# Substitutions in a nanobody against a pyridoxamine 5'-phosphate oxidase domain

The surface covered by this nanobody consisted of two helices, neighbouring strands and their adjoining loops, with hydrophobic side chains set among charged ones. It belonged to a pyridoxamine 5'-phosphate oxidase N-terminal domain-containing protein from a Patescibacteria bacterium.

Target sequence: MNLSKQQQDTILRASSKALATYSDIHGLNVVPVSTINMVNHHVVLCNYFMNKTHENIVHDHHVALACWSDGCGIQMKGTAQYHESGDLFEHMREGVARIHPERTLRGIIVITVDHIFDISLPNGV

Starting nanobody: QVQLVESGGGLVQAGGSLRLSCAASGFTLSDADNAWYRQAPGKEREWVAAIEIGSGRTKYADSVKGRFTISRDNAKNTVYLQMNSLKPEDTAVYYCYVFGELDYWGQGTQVTVSA

Modelled complex:
Amino acid sequence: MNLSKQQQDTILRASSKALATYSDIHGLNVVPVSTINMVNHHVVLCNYFMNKTHENIVHDHHVALACWSDGCGIQMKGTAQYHESGDLFEHMREGVARIHPERTLRGIIVITVDHIFDISLPNGV
Amino acid sequence: QVQLVESGGGLVQAGGSLRLSCAASGFTLSDADNAWYRQAPGKEREWVAAIEIGSGRTKYADSVKGRFTISRDNAKNTVYLQMNSLKPEDTAVYYCYVFGELDYWGQGTQVTVSA
């Protein structure tokens, strides 16, 4: 789906992000995520340290991602593809190396968003 | 059109201070990670500092820790590098780098630190 500018801003600027995955092998798994990008309305996450999350995605592509800060946030649900090569992976690897020279990009998670939910607190409470 | 314009370079005596600015147009800096790089004559481009999108977490090269501070003013769409206690080895062209959906480099600003 196409994301509104406000939805894209909330995703990119969020101070806290958590990715949920599932498979019959590892069950439910939830991990924090740090690096996020937006490419052609796809949400792109960086795998630096993920193991169970990566394996879950390979076996079951359904994911949920929550992004929030200061009582504002969104939850998204969609399907993910995992890549360790290709043009988008190389673009992300180069940019990550230029920002975080101490990290190694193992792979990327490309999320096609199917549903979005506002999870903000009412009136900033 | 995206433009990154660095400013604030110049000649300064050792022990002095400068503040570099990188102003963005055509792009919102708070949507991307930002870094400063520098290149001394005859050397490869060197990472100096970075500030992360969202969290605002900052990181520094060992050679500049405690002397340099990266910051961002979202209202002015500008990222800064405050450089204190400057040394002759800090002499370089300083570049702004932005990593978002696309990546961008500025044109650079010269910093010269005299003994």

One target helix presented Asp9, Leu12 and Arg13. The other ran from His91 to Ile99 and led into a loop ending at Arg103, while a strand supplied Asn37 to Val39. Numbering is sequential along each chain and follows no antibody scheme.

Every complex was modelled, so structures and binding outcomes were predictions rather than measurements. Each variant was compared with the reference, the best design so far, which at first was the starting nanobody. Substituted residues always belong to the binder.

## Ser30 to Leu, Gly54 to Tyr

Ser30 in CDR1 hydrogen-bonded to target Arg13, and Gly54 in CDR2 grazed target Leu12 to Ser15. The thing to know about this pair is that it greatly weakened the predicted interaction. No reliable bound arrangement emerged. A lost hydrogen bond or crowding by the tyrosine could have been responsible.

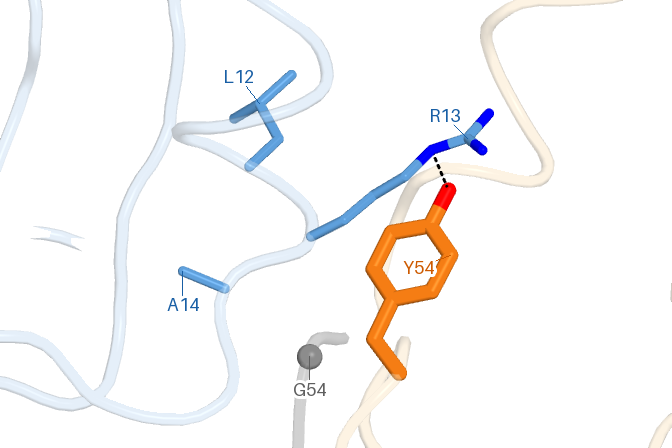
Gly54 to Tyr beside target Leu12, Arg13 and Ala14, with the old residue gray, the new one orange and the target's residues blue. Each close-up shows one of several predicted models, with close polar atoms joined by dashes; a bond that most other predictions lack is treated as absent in the text.

## Ile53 to Pro, Tyr97 to Phe, Asp103 to Asn

Ile53 rested on target Leu12. In CDR3, Tyr97 lay against target Arg98 and Ile99, and Asp103 formed a salt bridge with that arginine. In summary, predicted binding showed no clear direction, and the reference stayed.

Phe97 kept the same packing, suggesting that the hydroxyl was dispensable, while Pro53 only brushed the target. Asn103 traded the salt bridge for a hydrogen bond to the backbone of target His91, and binder Trp105 settled against target Arg98, perhaps offsetting the losses.

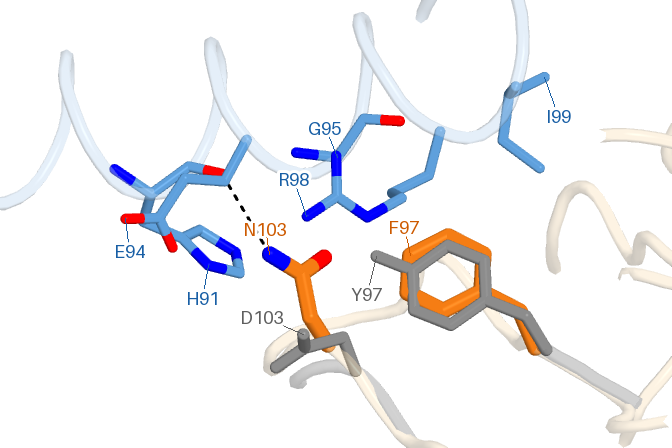
Tyr97 to Phe and Asp103 to Asn beside target His91, Arg98 and Ile99.

## Ala35 to Phe, Gly54 to Tyr, Glu101 to Trp

Ala35 and Gly54 made only glancing contacts. Glu101 in CDR3 bonded through its backbone to target Asn37 and His91, lay against Val39 and hydrogen-bonded to the backbone of Asn40. In this mutant, predicted binding was greatly diminished. The complex could not be modelled with confidence, possibly because three added aromatic side chains needed more room than the interface offered.

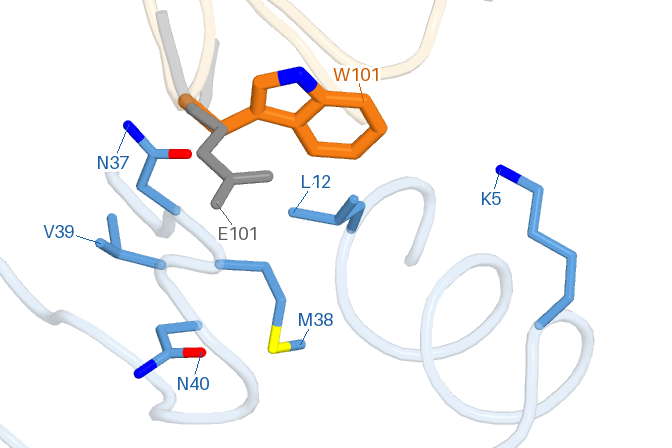
Glu101 to Trp, laid onto the reference pose, near target Asn37 to Asn40.

## Ile53 to Phe, Gly100 to Val, Leu102 to Gly

Ile53 contacted target Leu12, the Gly100 backbone bonded to target Asn37, and Leu102 skimmed target His91. Introducing these substitutions sharply lowered the expected affinity. There was no dependable pose to inspect, but a branched valine in place of glycine may have distorted CDR3, or the phenylalanine may have been too bulky.

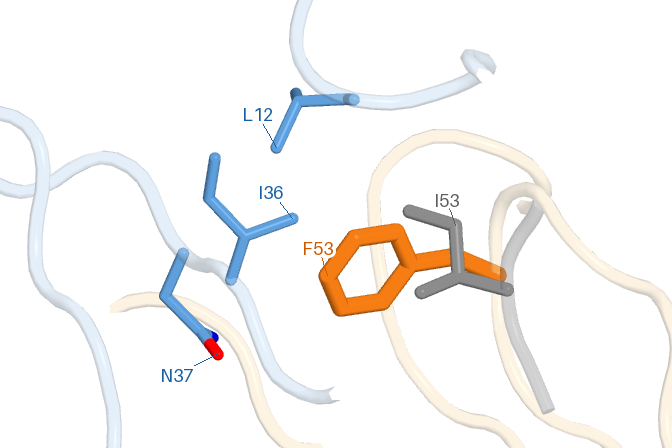
Ile53 to Phe near target Leu12, Ile36 and Asn37.

## Arg57 to Glu, Asp103 to Gln

Arg57 in CDR2 sat near the like charge of target Arg103, while binder Asp103 paired with target Arg98. The point to remember is that these substitutions strengthened the predicted interaction, and the variant became the reference.

Glu57 made no lasting contact but presumably relieved repulsion. Gln103 lay against target His91 and hydrogen-bonded to both His91 and Arg98, and binder Trp105 gained packing on that arginine. The longer, neutral side chain seemed well suited to spanning this helix, although neither substitution was tested alone.

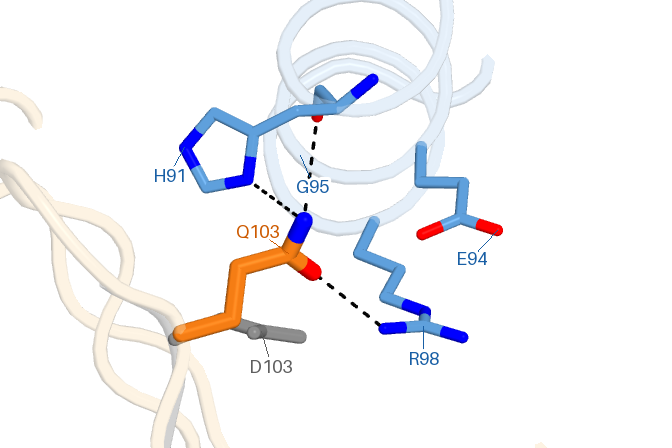
Asp103 to Gln beside target His91, Glu94 and Arg98.

## Ile53 to Phe, Glu101 to Met

Ile53 touched target Leu12, and Glu101 held target Asn37 to Asn40 through packing and hydrogen bonds. In summary, the direction of predicted binding was steeply downward. No convincing complex resulted. Methionine could not have reproduced the carboxylate's hydrogen bonding, though Phe53 was also suspect, having now appeared in two such variants.

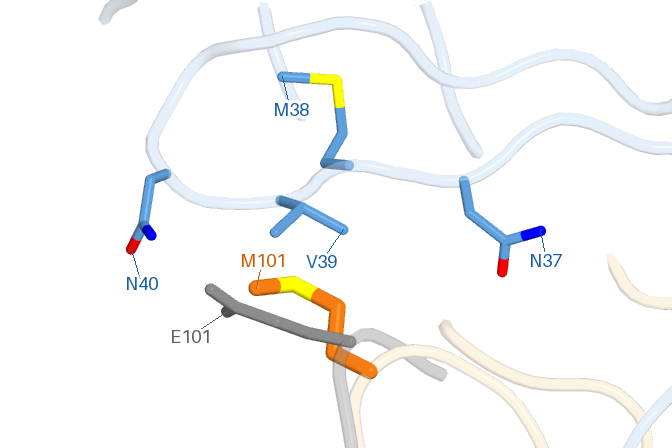
Glu101 to Met beside target Asn37, Met38, Val39 and Asn40.

## Ile53 to Thr, Lys59 to Thr, Phe99 to Arg

Ile53 met target Leu12, and Lys59 formed a salt bridge with target Glu102. Phe99 in CDR3 covered target His91, Met92, Gly95, Val96 and Ile99. This mutant's modelled binding was severely diminished, and its placement became uncertain. Putting a charge on a largely nonpolar helix face was a likely cost, as was removing the salt bridge.

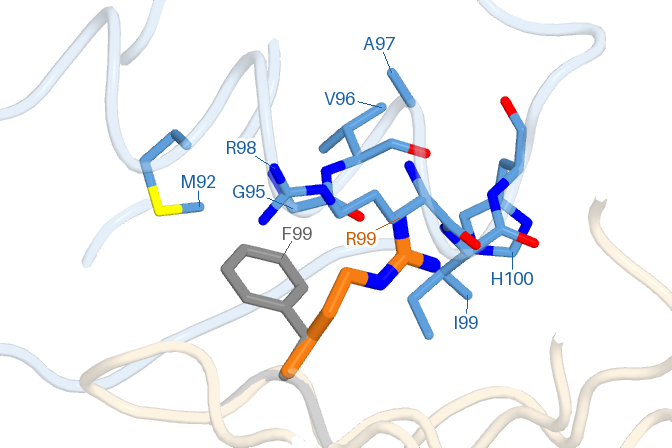
Phe99 to Arg, laid onto the reference pose, near target Met92, Gly95, Val96 and Ile99.

## Asp33 to Ser, Ile53 to Gly, Gln103 to Asp

Asp33 leaned on target Ile99 and Ile53 on target Leu12, while Gln103 linked target His91 and Arg98. Introducing this set lowered the predicted affinity by a wide margin.

Ser33 kept its contact, but Gly53 hardly reached target Leu12. Asp103 regained its salt bridge while giving up the bonds to target His91, and binder Trp105 lost its packing. The charge pair apparently could not repay these combined losses.

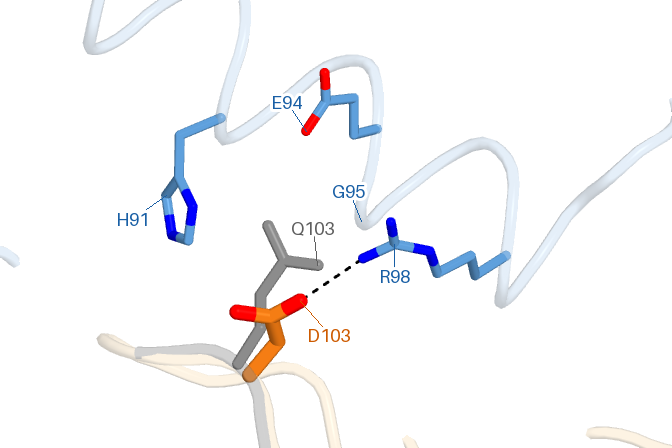
Gln103 to Asp beside target His91, Glu94 and Arg98.

## Asp31 to Tyr, Glu101 to Asp

Asp31 formed salt bridges with target Lys5 and Arg13 and touched Leu12, but lay near the negative Asp9. Glu101 reached along the target strand to Asn40. The thing to know here is that the computed interaction weakened.

Tyr31 gave up the salt bridges, hydrogen-bonded to target Asp9 and packed along that helix. Asp101 retained only its backbone bond to target His91, suggesting that the same charge on a shorter side chain was not enough.

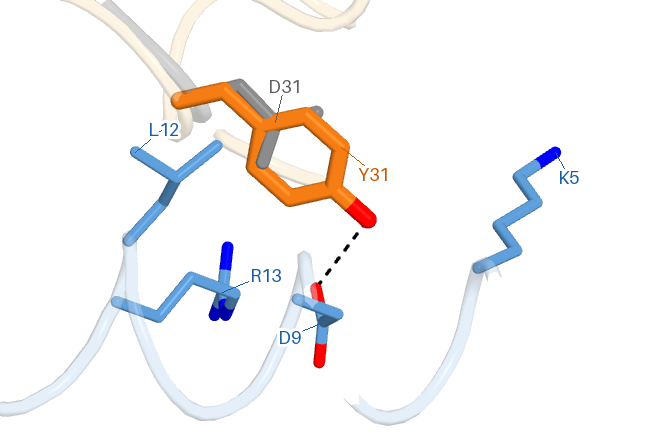
Asp31 to Tyr among target Lys5, Asp9, Leu12 and Arg13.

## Gly54 to Met, Glu101 to Gln

Gly54 lay lightly against target Leu12 to Ser15, and Glu101 engaged target Asn37 to Asn40. In short, predicted binding moved far downward.

Met54 reached target Lys17 and Ser34, while binder Asp31 and Ile53 both came off target Leu12, as though the added bulk had shifted the nanobody. Gln101 kept contact with target Met38 and His91 but lost Asn37, Val39 and Asn40, so an amide seemed a poor substitute for the carboxylate.

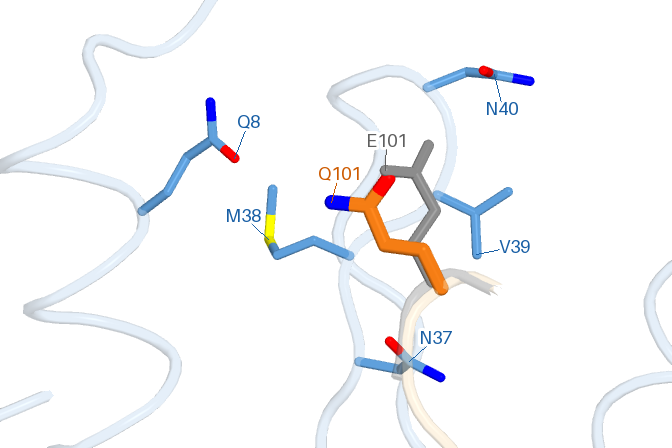
Glu101 to Gln near target Gln8 and Asn37 to Asn40.

## Leu29 to Ile, Leu102 to His

Leu29 in CDR1 had no persistent target contact, and Leu102 only brushed target His91. In this mutant, predicted binding was enhanced, and both substitutions entered the reference.

Neither new side chain touched the target any more than before, but the backbone of binder Gly100 gained a hydrogen bond to target His91. A subtle change in loop shape was possible, though the contacts did not explain how the gain arose.

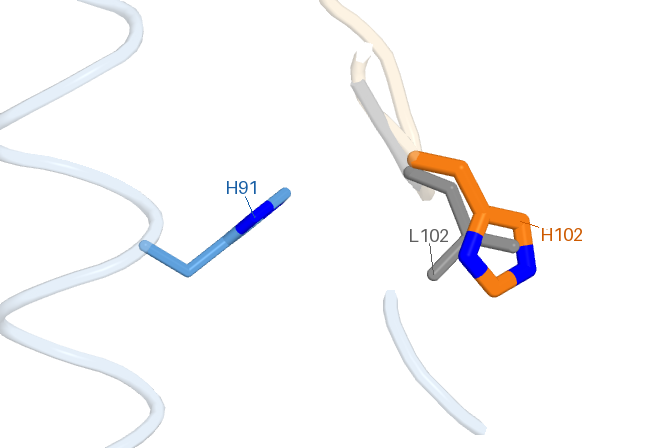
Leu102 to His beside target His91.

## Asn34 to Ile, Tyr97 to Arg

Asn34 grazed target Ile99, and Tyr97 rested on target Arg98 and Ile99. Introducing the pair greatly lowered the expected affinity and left no trustworthy pose. Replacing an aromatic ring with a positive charge next to a target arginine was a plausible cause.

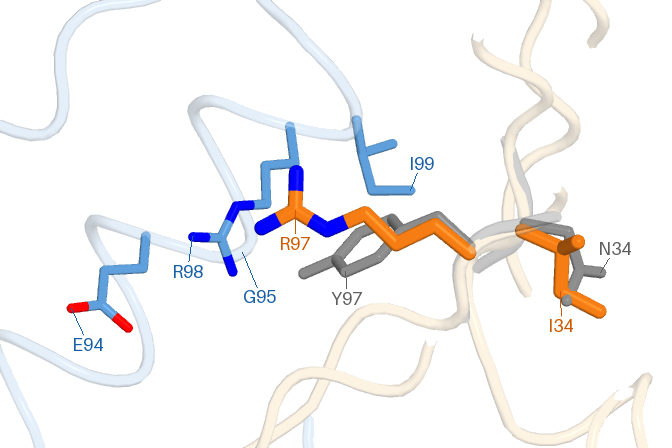
Tyr97 to Arg and Asn34 to Ile, laid onto the reference pose, near target Glu94, Arg98 and Ile99.

## Gly54 to Trp, Gly100 to Ala

Gly54 sat beside target Leu12 to Ser15, and the Gly100 backbone bonded to target Asn37 and His91. What matters about these substitutions is that they greatly weakened the modelled interaction.

Trp54 packed against target Ser34 and bonded to its backbone, while Ala100 lost the bond to target His91. Despite some new contacts nearby, binder Ser30, Phe99 and Glu101 lost links to target Arg13, Ile99 and Asn37, respectively. The glycines had probably allowed a close fit.

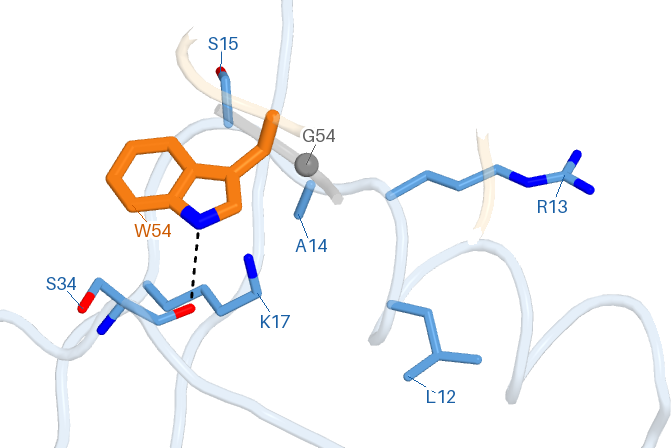
Gly54 to Trp near target Leu12 to Ser15, Lys17 and Ser34.

## Asp31 to His, Asp33 to Glu, Ile53 to Leu

Asp31 paired with target Lys5 and Arg13 while lying close to target Asp9. Asp33 touched target Ile99, and Ile53 touched target Leu12. In summary, predicted binding moved upward, and this variant became the reference.

His31 lost the salt bridges but replaced a likely repulsion with packing and a hydrogen bond to target Asp9. The longer Glu33 kept its packing and added a hydrogen bond to target His100. Leu53 stayed on target Leu12, and binder Glu52 gained a salt bridge with target Arg103. Any of the three substitutions could have contributed.

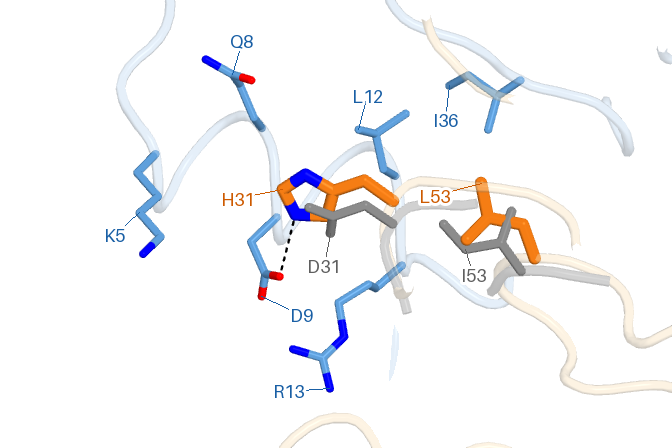
Asp31 to His and Ile53 to Leu near target Lys5, Asp9, Leu12 and Arg13.

## Ser55 to Gly, Tyr97 to Thr

Ser55 skimmed target Ala14 and Ser15, while Tyr97 covered target Arg98 and Ile99. This mutant's predicted binding was greatly diminished, with no well-defined complex. Threonine was probably too small to replace the ring, although the extra glycine might also have loosened CDR2.

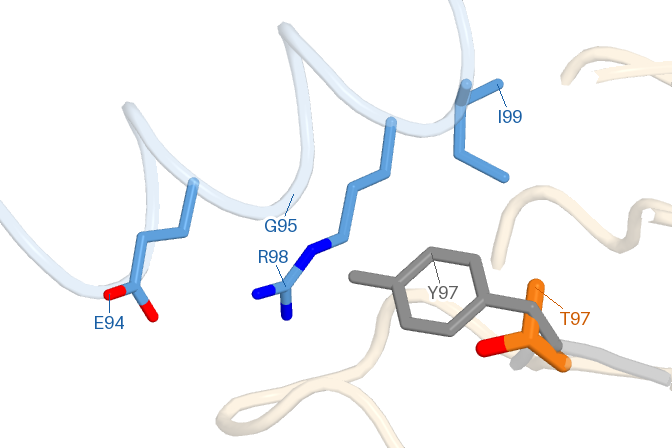
Tyr97 to Thr, laid onto the reference pose, near target Gly95, Arg98 and Ile99.

## Ser30 to Arg, Tyr97 to Phe, Phe99 to Gln

Ser30 rested against target Arg13, and Tyr97 and Phe99 shared the target helix from His91 to Ile99. Introducing these substitutions sharply lowered the computed affinity.

Arg30 paired with target Asp9 but approached the positive Arg13. Phe97 again preserved its packing, whereas Gln99 touched only target Gly95 and Ile99, and three neighbouring CDR3 hydrogen bonds disappeared. Losing the ring at position 99 was the likeliest explanation.

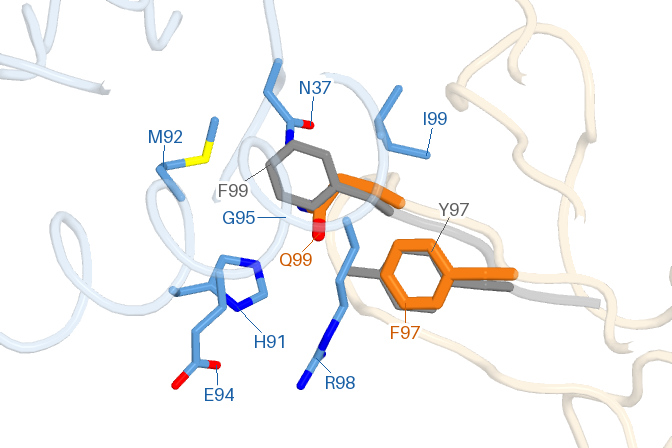
Phe99 to Gln and Tyr97 to Phe beside target His91, Met92, Gly95, Arg98 and Ile99.

## His31 to Tyr, Phe99 to Leu

His31 contacted target Asp9 and Leu12, and Phe99 lay across the helix around target Gly95. The thing to know about this pair is that it greatly weakened the predicted interaction.

Tyr31 kept the histidine's contacts and added target Arg13. Leu99 no longer reached target His91 or Met92, and binder Gly100 lost its bond to that histidine. Hydrophobicity alone therefore seemed insufficient at position 99.

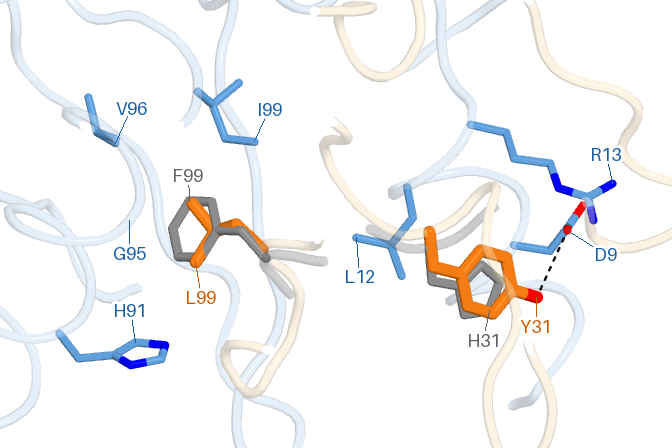
Phe99 to Leu and His31 to Tyr with target Asp9, Leu12, His91, Val96 and Ile99.

## Ser30 to Asp, Leu53 to Ala, Phe99 to Met

Ser30 touched target Arg13, Leu53 met target Leu12, and Phe99 spanned target His91 to Ile99. In sum, predicted binding went steeply downward.

Asp30 gained a salt bridge with target Arg13, but Ala53 scarcely reached target Leu12. Met99 kept most of the helix contacts yet missed target His91, and binder Gly100, Glu101 and Gln103 each lost a hydrogen bond. A flexible chain may have supported CDR3 less well than a flat ring.

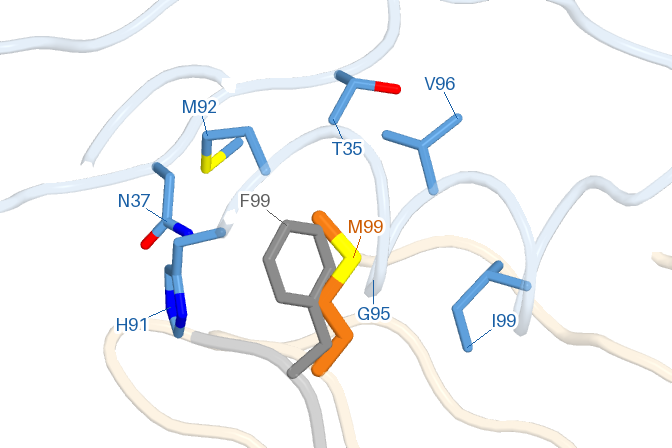
Phe99 to Met near target Asn37, His91, Met92, Val96 and Ile99.

## The resulting design

The best design was the reference established by Asp31 to His, Asp33 to Glu and Ile53 to Leu. It also carried Arg57 to Glu, Asp103 to Gln, Leu29 to Ile and Leu102 to His. Its interface was modelled with confidence, and its predicted binding was far better than that of the starting nanobody.

Final sequence: QVQLVESGGGLVQAGGSLRLSCAASGFTISHAENAWYRQAPGKEREWVAAIELGSGETKYADSVKGRFTISRDNAKNTVYLQMNSLKPEDTAVYYCYVFGEHQYWGQGTQVTVSA

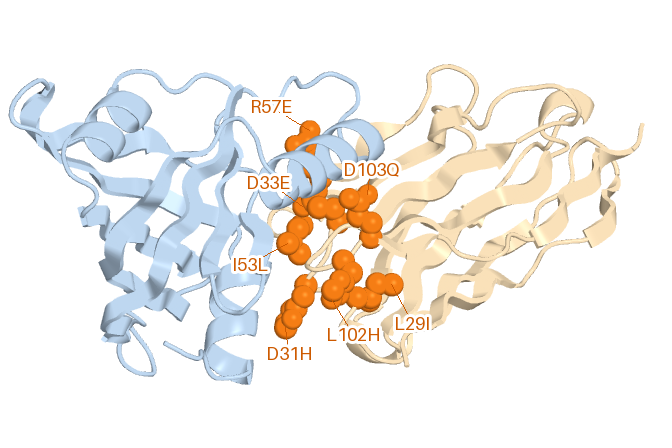
The whole final complex, with the target pale blue, the binder pale orange and the side chains that differ from the start as orange spheres.

## What this target wants from a binder

Because substitutions always came in groups, preferences at single positions remained inferences. The predictions favored two aromatic rings on the target helix from His91 to Ile99: phenylalanine at binder position 99 and tyrosine, or probably phenylalanine, at 97. Beside them, they favored Gly100 and Glu101 for hydrogen bonding around target Asn37 to Asn40, and Gln103 for linking target His91 and Arg98.

Elsewhere, the predictions favored His31 opposite target Asp9, Glu33 within reach of target His100, a medium aliphatic side chain at 53 on target Leu12, and no positive charge at 57. Ile29 and His102 accompanied a gain without an evident direct role. Binder Tyr37, Trp47, Glu52 and Lys59 held the target from Arg98 to Arg103, although alternatives there went largely untested.

The changes to avoid, on these predictions, were bulk at binder positions 54 and 100, phenylalanine at 53, loss of either ring at 97 or 99, and replacement of Glu101, even by aspartate or glutamine.